The target was the DNA-binding protein Fis of Escherichia coli.

Target sequence: MFEQRVNSDVLTVSTVNSQDQVTQKPLRDSVKQALKNYFAQLNGQDVNDLYELVLAEVEQPLLDMVMQYTRGNQTRAALMMGINRGTLRKKLKKYGMN

Starting nanobody, numbered sequentially along the chain: EVQLLESGGGLVQPGGSLRLSCAASGFTFRRYAMSWVRQAPGKGPEWVSGILNYNGKTYYADSVKGRFTISRDNSKNTLYLQMNSLRAEDTAVYYCARVKSLLGLSFGGFDYRGQGTLVTVSS

Modelled complex:
């Protein structure tokens, strides 16, 4: 039974290949692909805010889903995320989720 | 249901100014980056400007830098575009658009847009 759960412990994203089949890829691969596409479109332009753009892209859905999972319980959400409640409250306010 | 309603378009002479507004409803406006996209007659869509939700940073296409100013008022669920020093080539239908992905903001990536408002710059 355990040998059939090879991909259950990895954050994954569902993708569709050229044969219209749904496959699972690690989230890190999707992040790399998104950044490759971003850099290809820059055409040598300077970038000075990439860290915050990528952080915000990940933080917003993370907060959204954890708050849904905990049914709005900020104490449980902070515990799940491994951050203190004050930090959680600041992030929620930052993205208008309060 | 997501709704975006643009207004403020019209006929203006070259060198003139116009202010566009976009009333948003059906979603939590302050949670989304927003953009303006335009489409001139017979041409494909062109990204014009974008504004982030969480820090208010603004982005502009080279063709409009220094002439257009994007802003937002989250208390009124409204996006604005102040257009100054208008030129004939600015003639287009202007669309308010909700940004789909922050990495796609400056490249015209959106999931919803309104019906648009026509701006005609002509003598």
């Amino acid at each position: 039974m355990f040998e059939q759960r090879v991909n259950s412990d990895v954050l994954t994203v569902s993708t569709v290949n050229s044969q219209d089949q749904v496959t699972q890829k690690p989230l890190r691969d999707s992040v790399k692909q998104a950044l490759k596409n971003y850099f290809a479109q820059l055409n040598g332009q300077d970038v000075n805010d990439l860290y915050e753009l990528v952080l915000a892209e990940v933080e917003q859905p993370l907060l959204d889903m954890v708050m849904q999972y905990t049914r709005g319980n900020q104490t449980r959400a902070a515990l799940m995320m491994g951050i203190n409640r004050g930090t959680l409250r600041k992030k929620l306010k930052k993205y208008g989720m309060n | 249901e997501v709704q975006l309603l643009e207004s403020g378009g019209g006929l203006v002479q070259p060198g003139g100014s116009l202010r566009l507004s976009c009333a948003a409803s059906g979603f939590t406006f302050r949670r989304y980056a927003m953009s303006w996209v335009r489409q001139a007659p017979g041409k494909g869509p062109e990204w014009v400007s974008g504004i982030l939700n969480y820090n208010g940073k603004t982005y502009y296409a080279d063709s409009v830098k220094g002439r257009f100013t994007i802003s937002r008022d989250n208390s009124k669920n409204t996006l604005y575009l102040q257009m100054n020093s208008l030129r004939a080539e600015d003639t287009a239908v202007y669309y308010c658009a909700r940004v789909k992905s922050l990495l796609g903001l400056s490249f015209g990536g959106f999931d919803y847009r309104g019906q648009g408002t026509l701006v005609t710059v002509s003598s």

The structures and binding effects described here, however plausible, were computed rather than measured.

The Arg30Ser/Phe107Leu mutant was predicted to bind Fis worse than the starting design, which served as the baseline. In CDR1, Arg30 had rested against target Gly96 and hydrogen-bonded to its backbone, whereas serine made no lasting contact. In CDR3, Leu107 still met target Tyr38 and Gln41. Either substitution could have contributed.

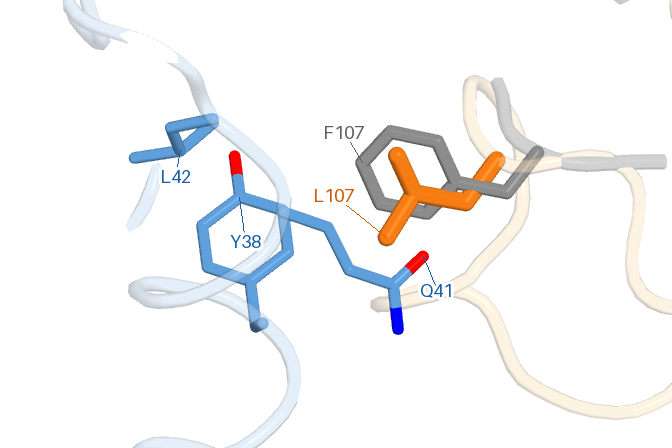
Phe107Leu, with the old side chain in gray, the new in orange, and target Tyr38, Gln41 and Leu42 in blue. Throughout, dashed lines are the polar contacts of just the one model drawn; only those that persist from model to model count as bonds in the text.

In the Arg30Lys/Phe107Leu mutant, predicted recognition was probably poorer. Lysine still reached target Gly96 but lacked arginine's hydrogen bond, and Leu107 again kept phenylalanine's partners with a smaller side chain. The baseline stood.

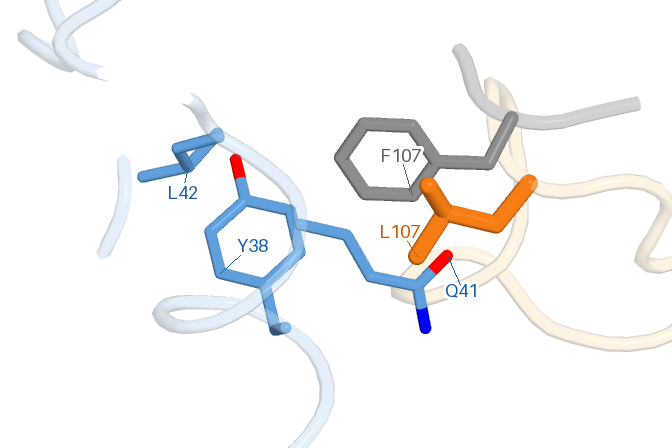
Phe107Leu beside target Tyr38, Gln41 and Leu42.

The Arg30Lys/Tyr54Phe mutant's modelled engagement with Fis intensified, and it became the baseline. Lys30 lay against target Gly96, while Phe54 in CDR2 took tyrosine's place among target Glu52, Ala56, Lys94 and Tyr95. No new contact explained the gain, although a ring without a hydroxyl may have been easier to bury.

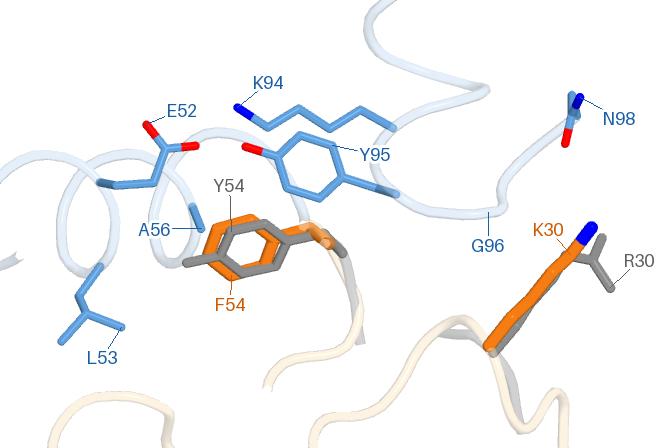
Tyr54Phe and Arg30Lys among target Glu52, Ala56, Lys94, Tyr95 and Gly96.

The Lys30Ser mutant was predicted to bind worse. Lysine had leaned on target Gly96, but serine only grazed that residue and Tyr95. New contacts elsewhere did not compensate, suggesting that position 30 needed length to reach this target loop.

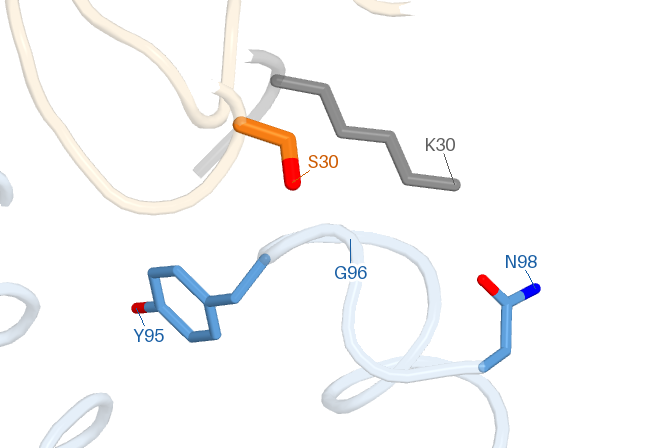
Lys30Ser near target Tyr95, Gly96 and Asn98.

In the Gly104Tyr mutant, predicted recognition was essentially unchanged. Tyrosine brought a previously unengaged CDR3 position against target Tyr38. Elsewhere, binder Asn55 gained a hydrogen bond to target Glu52, while binder Lys57 lost one to target Asn48. The substitution was not kept.

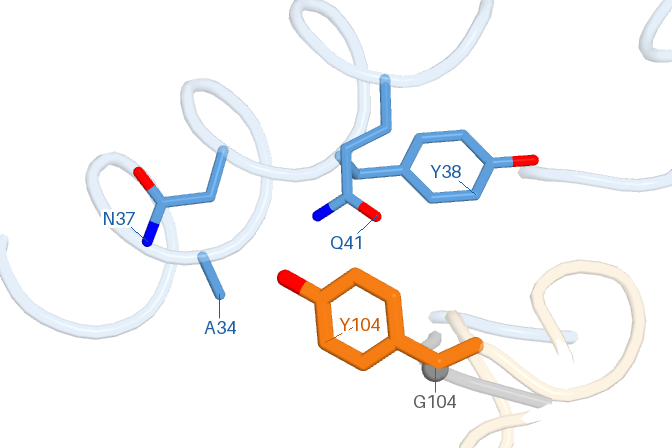
Gly104Tyr beside target Ala34, Asn37, Tyr38 and Gln41.

The Thr28Gln/Phe54Asp mutant's computed engagement faded sharply, and the binder could not be placed reliably. Thr28 in CDR1 had made no stable contact, whereas Phe54 had nestled against target Glu52, Ala56, Lys94 and Tyr95. Replacing that ring with a carboxylate near a glutamate was a plausible cause, though it was not tested alone.

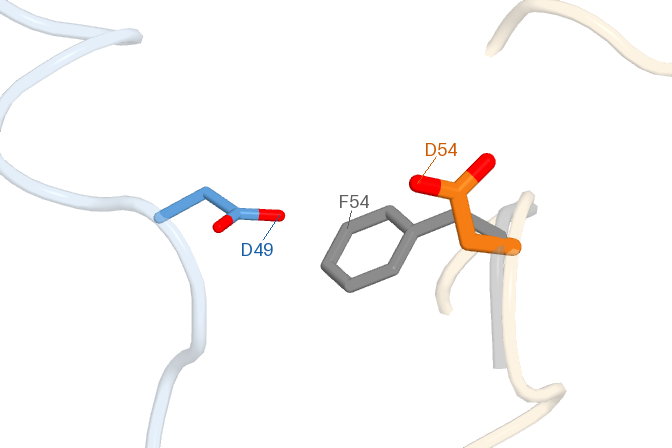
Phe54Asp with target Asp49, the old binder superimposed on the new pose.

The Lys57Phe mutant was expected to bind worse. This CDR2 lysine had formed a salt bridge with target Asp49 and a hydrogen bond with Asn48, but phenylalanine merely touched Asp49. Binder Asn53 also lost its bond to target Gln60, and binder Phe54 its contact with target Glu52, so the bulky ring may have disturbed its own loop.

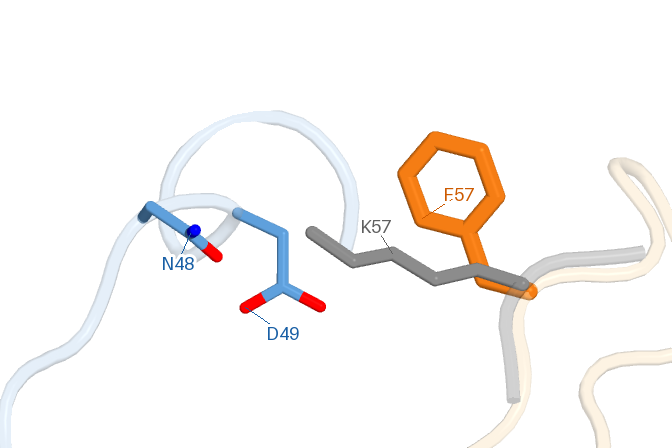
Lys57Phe beside target Asn48 and Asp49.

In the Tyr59Val mutant, predicted recognition was poorer. Tyr59 in CDR2 had lain against target Asp49 and hydrogen-bonded to it. Valine, short and without a hydroxyl, apparently could do neither, and the hydrogen bonds from binder Asn53 and Lys57 to target Gln60 and Asn48 also disappeared.

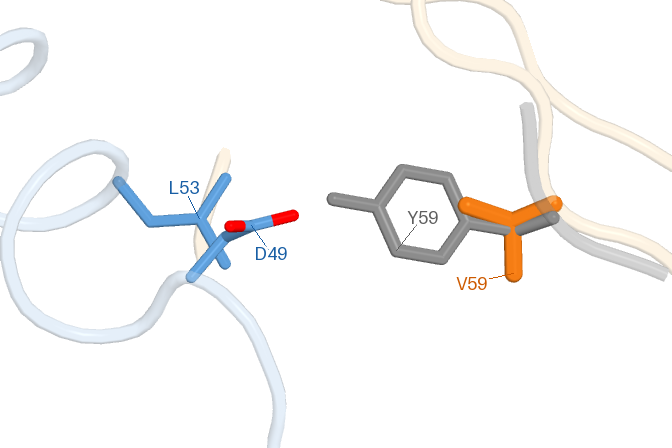
Tyr59Val near target Asp49 and Leu53.

The Phe54Glu/Phe107Leu mutant's modelled engagement fell steeply, leaving no trustworthy binding geometry. The ring beside target Ala56 and Tyr95 was gone, as was the one beside target Tyr38. Since earlier Leu107 mutants had still docked, suspicion again fell on an acid at position 54.

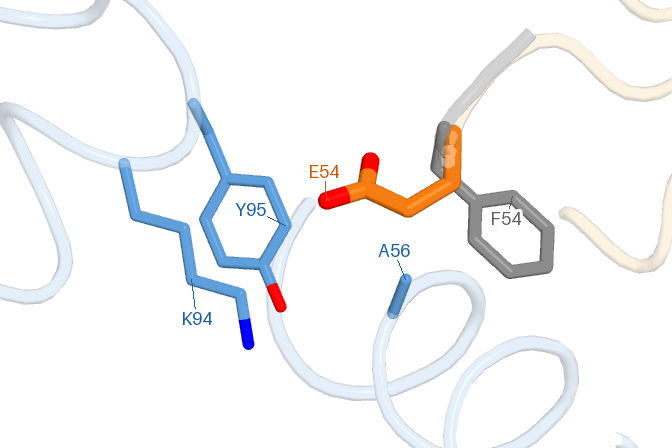
Phe54Glu with target Ala56, Lys94 and Tyr95, the old binder overlaid on the new pose.

The Arg31Thr/Lys57Gly mutant was predicted to bind about as well as the baseline and was not retained. In CDR1, position 31 exchanged contact with target Met97 for a backbone hydrogen bond to target Gln60. Glycine gave up all of Lys57's contacts, but binder Lys30 and Asn53 gained bonds to the target backbone at Asn98 and Tyr95. The salt bridge therefore seemed replaceable.

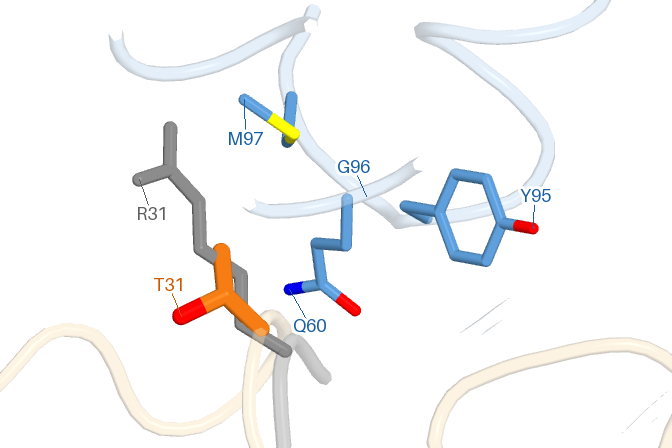
Arg31Thr among target Gln60, Tyr95, Gly96 and Met97.

In the Asn53His mutant, predicted recognition was better, making it the new baseline. Histidine preserved this CDR2 position's hydrogen bond to target Gln60. The backbone of binder Arg31 now also bonded to that glutamine, and binder Leu103 reached target Ala34. The larger polar side chain may have seated the loops more favorably.

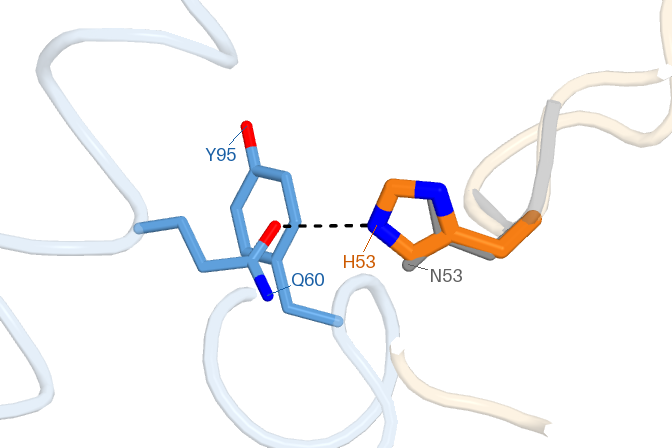
Asn53His beside target Gln60 and Tyr95.

The Ser101Asn/Phe110Tyr mutant's computed engagement remained steady, and the baseline stood. In CDR3, Ser101 had hydrogen-bonded to target Glu57, which asparagine only brushed, while neither ring at 110 engaged Fis. A new bond from binder Lys30 to the backbone of target Asn98 may have offset the loss.

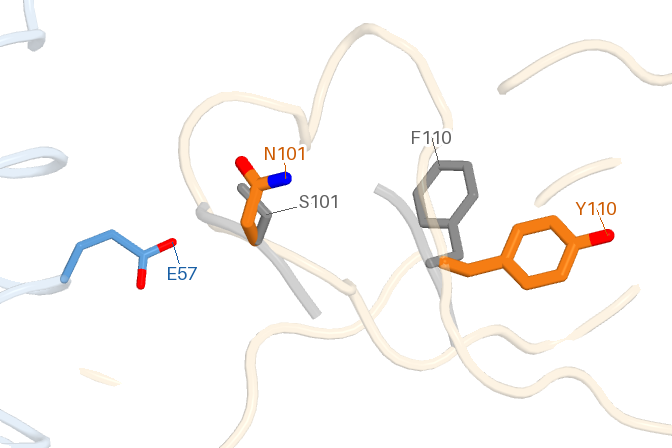
Ser101Asn and Phe110Tyr with target Glu57.

The Lys30Arg mutant was predicted to bind about equally well, so lysine stayed. Arginine kept the contact with target Gly96 and added hydrogen bonds to the backbone there and at Asn98, without evident benefit. This equivalence hinted that Tyr54Phe had driven the earlier gain, albeit in a different background.

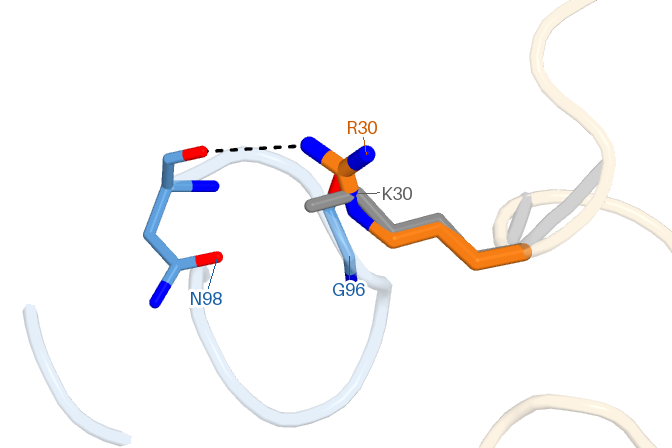
Lys30Arg near target Gly96 and Asn98, the old binder superimposed on the new pose.

In the Leu102Lys/Phe107Gln mutant, modelled recognition was poorer. Lys102 in CDR3 retained leucine's contacts with target Ala56 and Glu57, adding a salt bridge to the latter and a hydrogen bond to target Gln60. Gln107 bonded to the backbone of target Tyr38 but lost phenylalanine's packing against that residue and Leu42. The new polar bonds perhaps failed to repay the cost of desolvation and lost nonpolar contact.

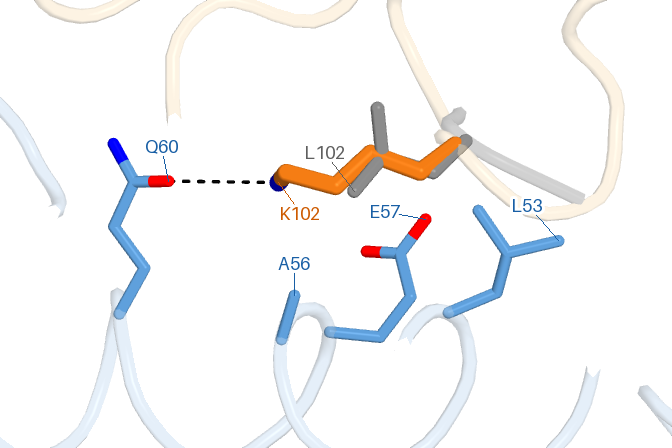
Leu102Lys among target Leu53, Ala56, Glu57 and Gln60.

The Gly104Tyr/Phe107Leu mutant's predicted engagement intensified, and it became the baseline. The pose shifted, and where glycine had offered no contact, Tyr104 lay against target Tyr38 and Gln41, hydrogen-bonding to the former's backbone and to the latter. Leu107 kept target Tyr38 and Leu42 but ceded Gln41, and binder Lys57 gained a salt bridge to target Glu52. Because Gly104Tyr alone had been neutral on an earlier baseline, the smaller leucine may have made room for the tyrosine.

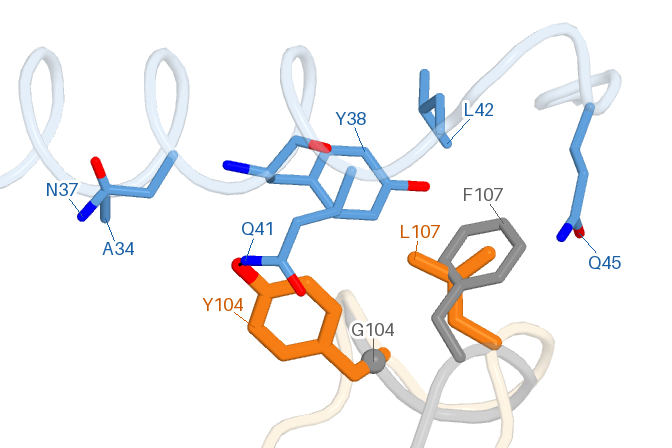
Gly104Tyr and Phe107Leu near target Tyr38, Gln41 and Leu42, the old binder overlaid on the new pose.

The Phe54Tyr/Tyr104Leu mutant was predicted to bind far worse. Tyr54 kept phenylalanine's partners, but Leu104 scarcely reached target Gln41 and lost tyrosine's hydrogen bonds and packing. The salt bridge from binder Lys57 to target Glu52 also broke. The contacts pointed to position 104, although the restored hydroxyl at 54 may have added to the penalty.

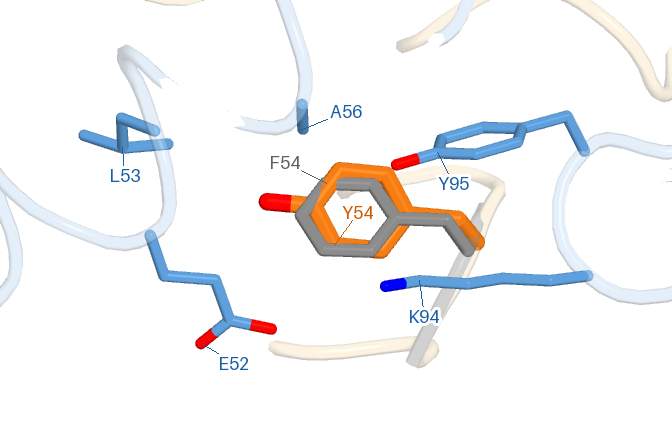
Phe54Tyr among target Glu52, Leu53, Ala56, Lys94 and Tyr95.

The best design overall carried Arg30Lys/Asn53His/Tyr54Phe/Gly104Tyr/Phe107Leu. It was predicted to bind far better than the starting nanobody, through a confidently modelled interface.

Final sequence: EVQLLESGGGLVQPGGSLRLSCAASGFTFKRYAMSWVRQAPGKGPEWVSGILHFNGKTYYADSVKGRFTISRDNSKNTLYLQMNSLRAEDTAVYYCARVKSLLYLSLGGFDYRGQGTLVTVSS

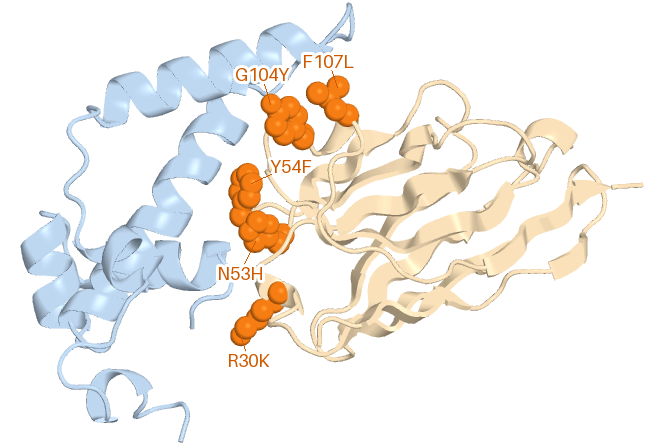
The final complex, with Fis in pale blue, the binder in pale orange and the substituted side chains as orange spheres.

The predictions favored a binder that engaged Fis with all three CDRs. In CDR1, they preferred a long, basic side chain at 30, lysine or arginine, reaching target Gly96. In CDR2, they favored histidine at 53 bonding to target Gln60, phenylalanine at 54 against the target helices bearing Ala56 and Tyr95, and tyrosine at 59 bonding to target Asp49. In CDR3, they favored tyrosine at 104 paired with leucine at 107 over target Tyr38, Gln41 and Leu42, with leucine retained at 102.

They argued against short side chains at 30 or 59 and a bulky ring at 57. On the less direct evidence of paired substitutions, they also disfavored acids at 54, leucine at 104, and polar replacements at 102 and 107, even when those replacements added hydrogen bonds.